Interviewer: The target is the transcriptional regulator YeiL from Clostridia: MIIITDNKKLTKYIYDNKIDEIFGKDIIPFAKLLFFNKNEHICRADEKLDYLYFLVEGRAKVYTLLRNGKILSYRFYDSLEVIGDIEFIHQDRANSNIEVIENTYCIGIPIEIIKMNYLNDSSFLKYMCESLANKLKSFSKASSINLLYPLENRVANYLLTNNNETGTYYNFTEMSELLGTSYRHLLRILDKLSKNNTIQKDGNIIQIIDLELLKEMSEDLF

The starting minibinder is: MSKKQKIYIELIEKLEKALKLLDESPKNYEEAKKLAIEVIDKFLEEEKNSNFKEEIERMKEIKEKIEKGEFPLLQLLLSILATIQTVFIKSAQ

Co-folded model of the target and the binder:
Amino acid sequence: MIIITDNKKLTKYIYDNKIDEIFGKDIIPFAKLLFFNKNEHICRADEKLDYLYFLVEGRAKVYTLLRNGKILSYRFYDSLEVIGDIEFIHQDRANSNIEVIENTYCIGIPIEIIKMNYLNDSSFLKYMCESLANKLKSFSKASSINLLYPLENRVANYLLTNNNETGTYYNFTEMSELLGTSYRHLLRILDKLSKNNTIQKDGNIIQIIDLELLKEMSEDLF
Amino acid sequence: MSKKQKIYIELIEKLEKALKLLDESPKNYEEAKKLAIEVIDKFLEEEKNSNFKEEIERMKEIKEKIEKGEFPLLQLLLSILATIQTVFIKSAQ
């Protein structure tokens, strides 16, 4: 994580994303422009968050570690997503790992500033409620998207967003439910990808072999 | 969409209605309060036999706070939404 000291760039991101409308202009002296290189973490599980993060450019994934040390990714963040909202509301350590999957800019608002000045602020609280309600509804919209896109494209996108360099464990029952398909249909797609050398499948562990082909297969979702 | 997912979408929409009522006028406070309690009661009914013990306890605490009037209702609506999201996350794992 790099703190960008260019106040002109900071101010531009704040106004373009209407963060001054959430907190008022008095937030600007406390706000930080944060830069993350691809594959850096915004937070790791069990870490205390120093900021509420507003993703203003880039993409991130939310993931948890399985008992065998493999990764299960279950959400993606795009621009104008709030990161750390659950942890702030519940006053808990991070529940999940958040990794940027491309170069990403966030506006960080120090948690202590929010606690001192914004806990009863109706504009802030309304924004947080609306943001969280929209996140929850998008889980159901993801199920509707499964009806609009071929399973092969959705599988490719899922693997791109959830896999790492050493291979990833997948619970195929849970994966099929998330992708809105049968277990058997999911396995047929994975076998097809393995036979054409896009992936290597060893039981429940999948390693990406041809990243560029997998990206091409996923493009119709975006 | 599963039956449980449909129920939770309806609960979220009811909370959005409560938010809109509060935004429109302070006179709508009691109606917004009633909607929030209805959301909690439906959650507790749906999850009574589930393993989400922490979330059940949190919803009971939020309901008590609503009834006592000790906190801004908007903060309590946020806590309800966060509790529902935790159930969604745990259910996906």
């Amino acid at each position: 994580m790099i703190i960008i000291t260019d106040n002109k760039k900071l101010t531009k991101y704040i106004y373009d994303n209407k963060i001054d409308e959430i907190f008022g202009k008095d937030i600007i002296p406390f706000a930080k422009l944060l830069f993350f290189n691809k594959n850096e973490h915004i937070c790791r599980a069990d870490e205390k968050l120093d900021y509420l993060y507003f993703l203003v450019e880039g993409r991130a994934k939310v993931y948890t570690l399985l008992r065998n040390g493999k990764i299960l990714s279950y959400r993606f963040y795009d621009s104008l997503e709030v990161i750390g909202d659950i942890e702030f509301i519940h006053q808990d350590r991070a529940n999940s790992n958040i990794e940027v999957i491309e170069n990403t800019y966030c506006i960080g608002i120090p948690i202590e500033i929010i606690k001192m000045n914004y806990l009863n602020d109706s504009s802030f609280l309304k924004y947080m409620c609306e943001s969280l309600a929209n996140k929850l509804k998008s889980f159901s919209k993801a199920s509707s998207i499964n009806l609009l896109y071929p399973l092969e494209n959705r599988v490719a996108n899922y693997l791109l967003t959830n896999n790492n360099e050493t291979g990833t464990y997948y619970n195929f029952t849970e994966m099929s439910e998330l992708l809105g398909t049968s277990y058997r249909h999911l396995l047929r797609i994975l076998d097809k990808l393995s036979k054409n050398n896009t992936i290597q499948k060893d039981g429940n562990i999948i390693q990406i072999i041809d990243l560029e082909l997998l990206k091409e297969m996923s493009e119709d979702l975006f | 969409m599963s039956k449980k997912q449909k129920i939770y979408i309806e609960l979220i929409e009811k909370l959005e209605k409560a938010l809109k009522l509060l935004d429109e006028s302070p006179k709508n406070y009691e109606e917004a309060k009633k909607l929030a309690i209805e959301v909690i009661d439906k959650f507790l009914e749906e999850e009574k036999n589930s393993n989400f013990k922490e979330e059940i306890e949190r919803m009971k605490e939020i309901k008590e706070k609503i009834e006592k009037g000790e906190f801004p209702l908007l903060q309590l609506l946020l806590s309800i939404l966060a509790t529902i999201q935790t159930v969604f996350i745990k259910s996906a794992q």

All structures and outcomes here are computed, with no binding measurements behind them.

The first round is Q85L, in the binder's fourth helix, where the glutamine lies against target I86, L132 and L136. Does this favour or disfavour binding?

Designer: It is predicted to disfavour binding, so the starting design remains our template. Leucine trades target L132 for K135 and F139, while binder I89 loses target Y74. The shifted packing may fit this template less well.

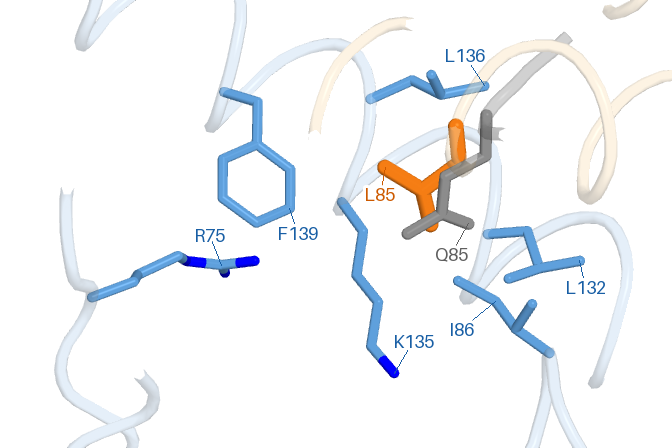
Q85L, with the old side chain in gray, the new in orange and target residues, including I86, L132 and L136, in blue. Each close-up shows one of several predicted models, with close polar atoms joined by dashes; the text follows the consensus of the predictions, so the two can differ.

Interviewer: Binder D23, in helix 1, forms a salt bridge with target K126, and A82, in helix 4, meets target I89 and H90. What does D23Y/A82Y do to affinity?

Designer: It lowers predicted affinity sharply, and no reliable pose emerges. Crowding at 82 or losing the salt bridge could be responsible.

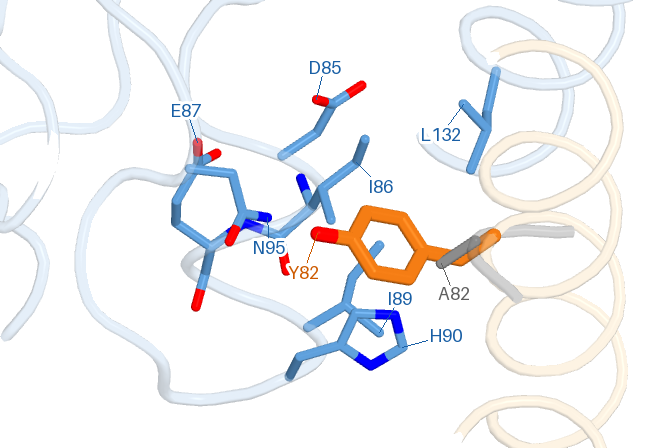
A82Y overlaid on the template's pose, near target I86, I89 and H90.

Interviewer: What would you expect from A82W/Q93Y? It replaces that same alanine and the binder's last residue, which grazes target T64.

Designer: Probably weaker binding. Tryptophan reaches target E87 and Q91, and tyrosine finds target L72 and F139. However, binder L78, I84 and Q85 all lose contacts, suggesting that the added bulk displaces helix 4.

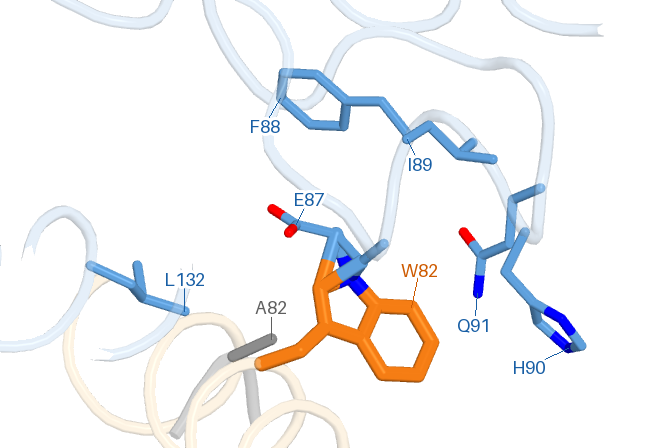
A82W near target E87, H90 and Q91.

Interviewer: Binder P72 sits in a loop, just brushing target N120. Does P72N favour binding?

Designer: It does in the prediction, and this becomes the template. Asparagine only skims target N120 and L125, so contacts hardly explain the gain. Perhaps removing proline's constraint lets the loop settle.

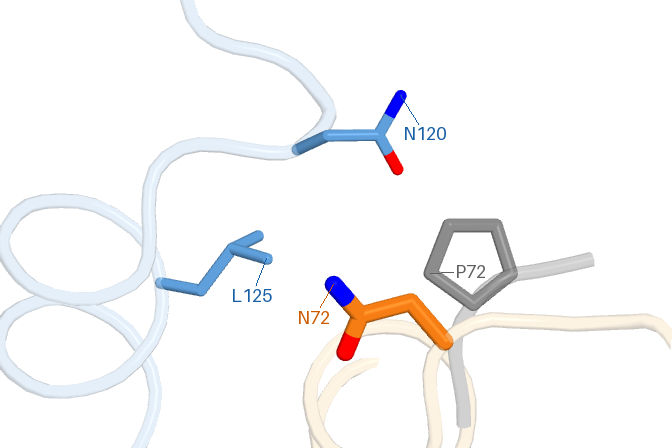
P72N beside target N120 and L125.

Interviewer: In helix 4, binder T86 hydrogen-bonds to target H90. What does T86N do to affinity?

Designer: Predicted affinity holds steady, and the template keeps threonine. Asparagine lightly touches target I86 and H90. The hydrogen bonds to H90 from this position and from binder A82's backbone both disappear, so they seem to contribute little.

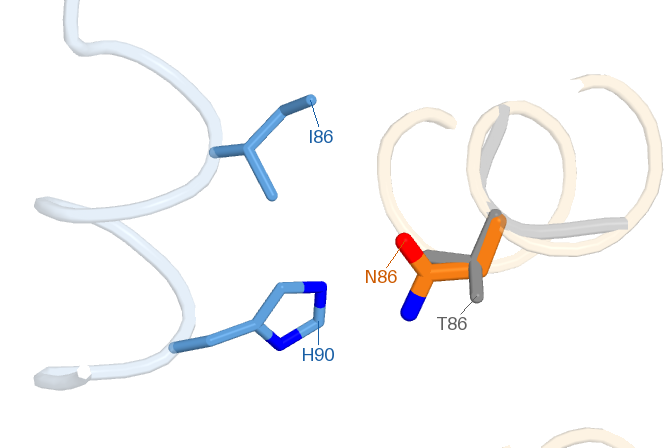
T86N near target I86 and H90, with the old binder overlaid on the new pose.

Interviewer: On the same helix, L81 nestles among target C129, L132, A133 and L136, while F88 covers target L136, F139 and S140. How might L81K/F88W affect binding strength?

Designer: I expect it to weaken greatly. The binder has no dependable placement. Burying lysine's charge in a nonpolar patch is a likely cause, though tryptophan may contribute.

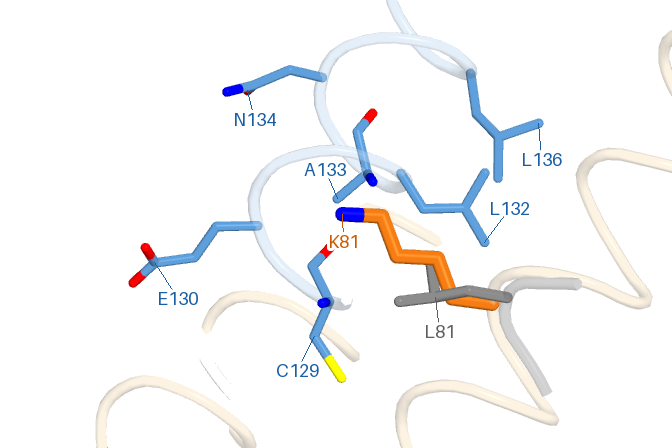
L81K overlaid on the template's pose, among target C129, L132, A133 and L136.

Interviewer: L74F/Q85R also changes helix 4. L74 rests on target S122 and L125, and Q85 on target I86, L132 and L136. Is binding favoured or disfavoured?

Designer: It is predicted to be strongly disfavoured, with the pose left uncertain. Arginine may suit those hydrophobic neighbours poorly, but I cannot separate its effect from phenylalanine's.

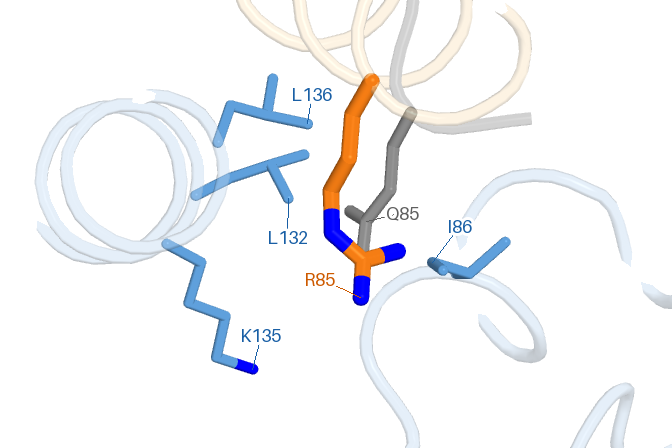
Q85R overlaid on the template's pose, near target I86, L132, K135 and L136.

Interviewer: D23Y/T86L replaces the binder's salt bridge partner for target K126 and a hydrogen-bond partner for target H90. What happens to affinity?

Designer: Computed affinity falls. Tyrosine still lies against K126, and leucine meets target I86 and H90. Since the hydrogen bond seems dispensable in T86N, I suspect the lost charge pairing.

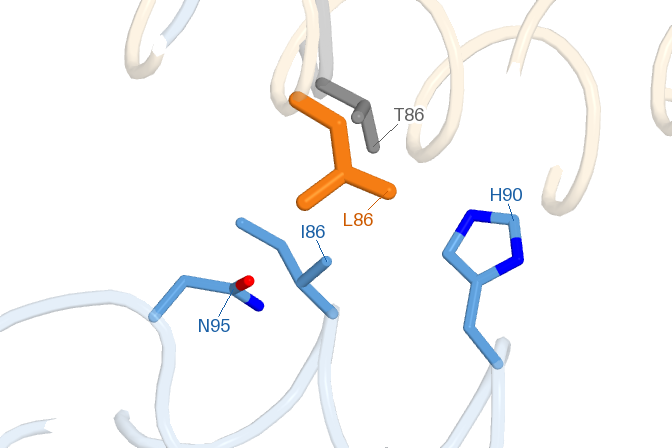
T86L beside target I86, H90 and N95.

Interviewer: Binder E16, in helix 1, touches target A133 and forms a salt bridge with K137. Binder L74 contacts target S122 and L125. What do you expect of E16W/L74M?

Designer: Probably much weaker binding. Tryptophan spreads over target A133, N134 and K137 without pairing charges, methionine shifts to target L125 and K126, and binder Q85 loses target L132. The missing salt bridge may matter, although either edit could be costly.

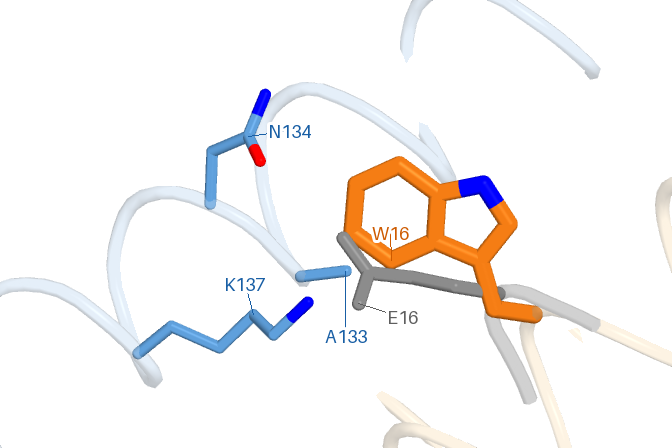
E16W against target A133, N134 and K137.

Interviewer: Binder R58, in helix 3, leans on target H90, and L81 occupies the patch around target L132. Does R58I/L81Y favour or disfavour binding?

Designer: It heavily disfavours modelled binding and yields no trustworthy pose. Tyrosine may be too large and polar for leucine's place, though the effect of R58I alone is unknown.

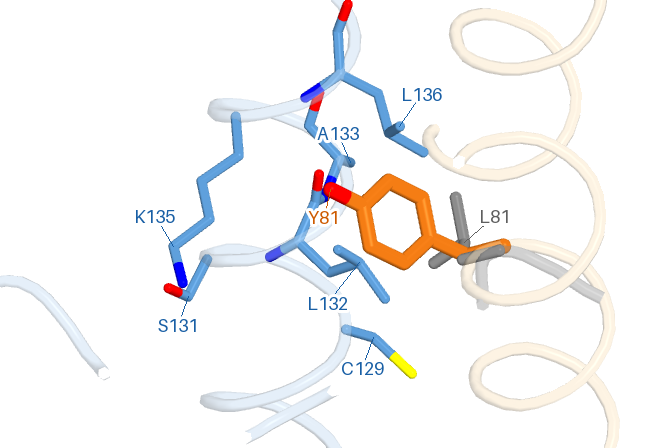
L81Y overlaid on the template's pose, among target C129, L132, A133 and L136.

Interviewer: L77R/L81H changes that same leucine and its helix 4 neighbour L77, which scarcely reaches target C129. What does it do to affinity?

Designer: Predicted affinity drops steeply, again without a settled pose. Both edits bring polar groups toward a largely nonpolar surface, which plausibly cannot repay the cost of stripping away their water.

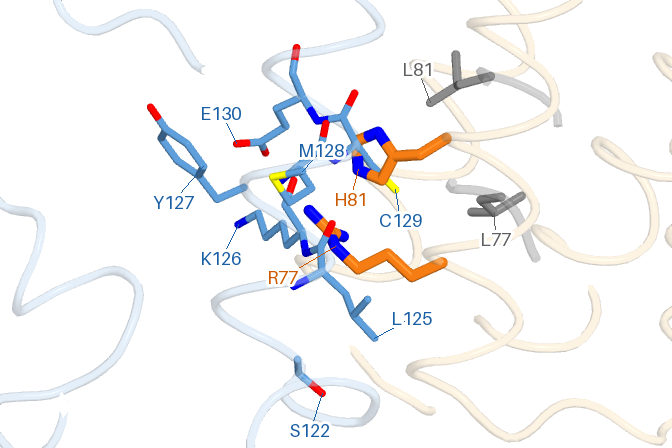
L77R/L81H overlaid on the template's pose, near target L125, K126 and C129.

Interviewer: In helix 1, L19 touches target C129. In helix 4, Q75 contacts target L125 and hydrogen-bonds to N120 and the L119 backbone. What would L19V/Q75F do to binding strength?

Designer: It is expected to strengthen binding, and both edits join the template. Valine keeps C129, while phenylalanine keeps L125 and gives up the hydrogen bonds. Nonpolar packing may be worth more here, but neither edit appears alone.

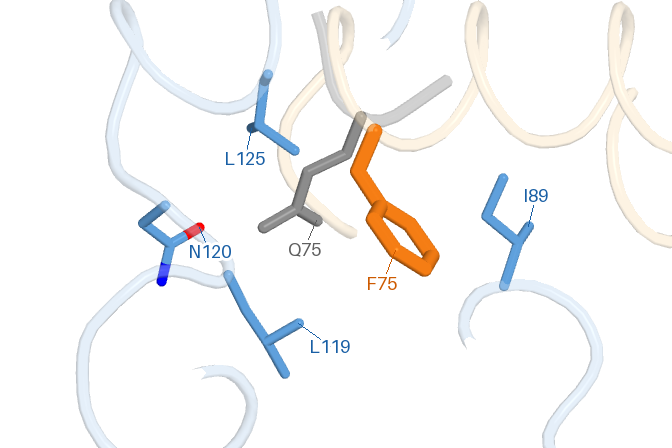
Q75F among target I89, L119, N120 and L125.

Interviewer: Binder I12, in helix 1, sits against target A133, L136 and K137. Does I12V favour or disfavour binding?

Designer: Neither, by prediction, so isoleucine stays. Valine retains A133 and L136 but loses K137, and binder E16 and I84 shed some packing. A slightly smaller side chain seems tolerable.

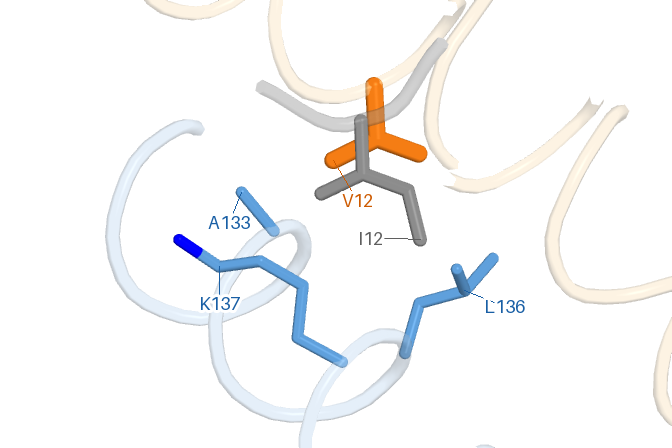
I12V beside target A133, L136 and K137.

Interviewer: Back in helix 4, L78 contacts target I89, M128 and C129, and Q85 contacts target I86, L132 and L136. What does L78A/Q85M do to affinity?

Designer: It raises predicted affinity, giving a new template. Alanine keeps only I89, and methionine exchanges L132 for target F139. Binder F75 now reaches target I89, and binder A82 reaches target I86. Less bulk at 78 and a flexible nonpolar chain at 85 may together seat the helix better.

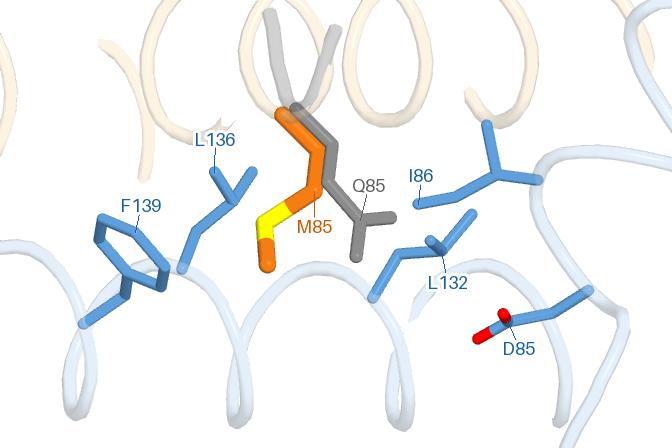
Q85M among target I86, L132, L136 and F139.

Interviewer: That methionine touches target I86, L136 and F139, while binder S91, near the helix's end, grazes target L147. What would M85L/S91R do, if anything?

Designer: Probably nothing to predicted binding, so the template stands. Leucine swaps F139 for target K135, and arginine finds no lasting partner. Contacts gained elsewhere, including a salt bridge from binder R58 to target D92, bring no clear net benefit.

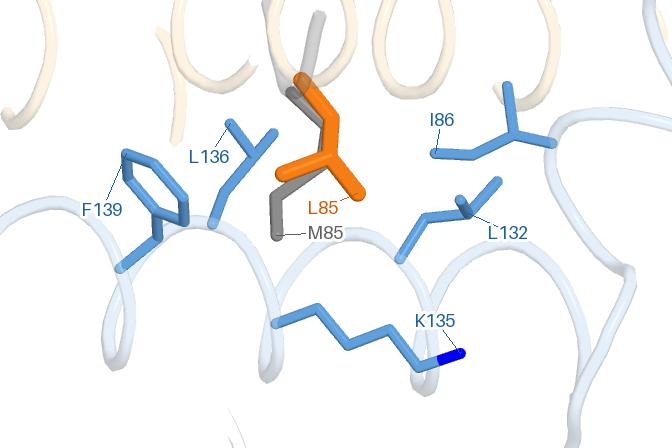
M85L among target I86, K135, L136 and F139.

Interviewer: Which design comes out best overall?

Designer: The one carrying L19V/P72N/Q75F/L78A/Q85M. It is predicted to bind far better than the start, with a confidently modelled interface: MSKKQKIYIELIEKLEKAVKLLDESPKNYEEAKKLAIEVIDKFLEEEKNSNFKEEIERMKEIKEKIEKGEFNLLFLLASILATIMTVFIKSAQ

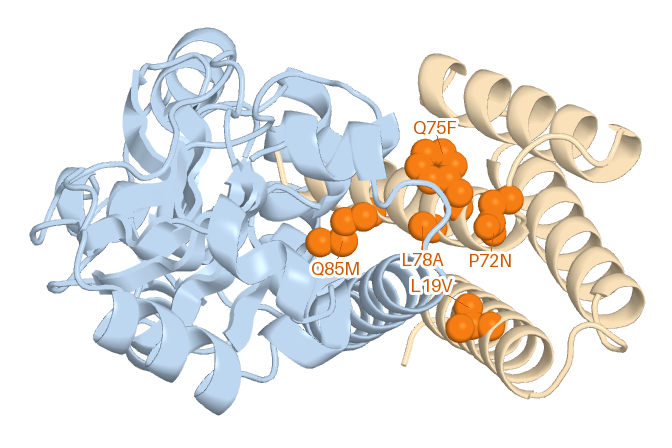
The final complex, with the target pale blue, the binder pale orange and side chains that differ from the start as orange spheres.

Interviewer: What does this target want from a binder?

Designer: The predictions favour a nonpolar face on helix 4, centred on binder L81 against target C129, L132, A133 and L136. At one end, binder L74 and F75 cover target L125. At the other, binder M85 and F88 cover target L136 and F139. Between them, small alanines at 78 and 82 sit against target I89. The preceding loop does better with asparagine than proline at 72.

On helix 1, they favour modest aliphatic side chains at 12 and 19, with acidic E16 and D23 facing target K137 and K126.

They argue against charged or polar aromatic residues at binder position 81, large rings at 82, arginine at 77 or 85, and aromatics in place of either acid. Those warnings all come from paired edits, so individual blame is uncertain. The hydrogen bonds from binder positions 75 and 86 appear expendable, and added contacts alone do not ensure better predicted binding.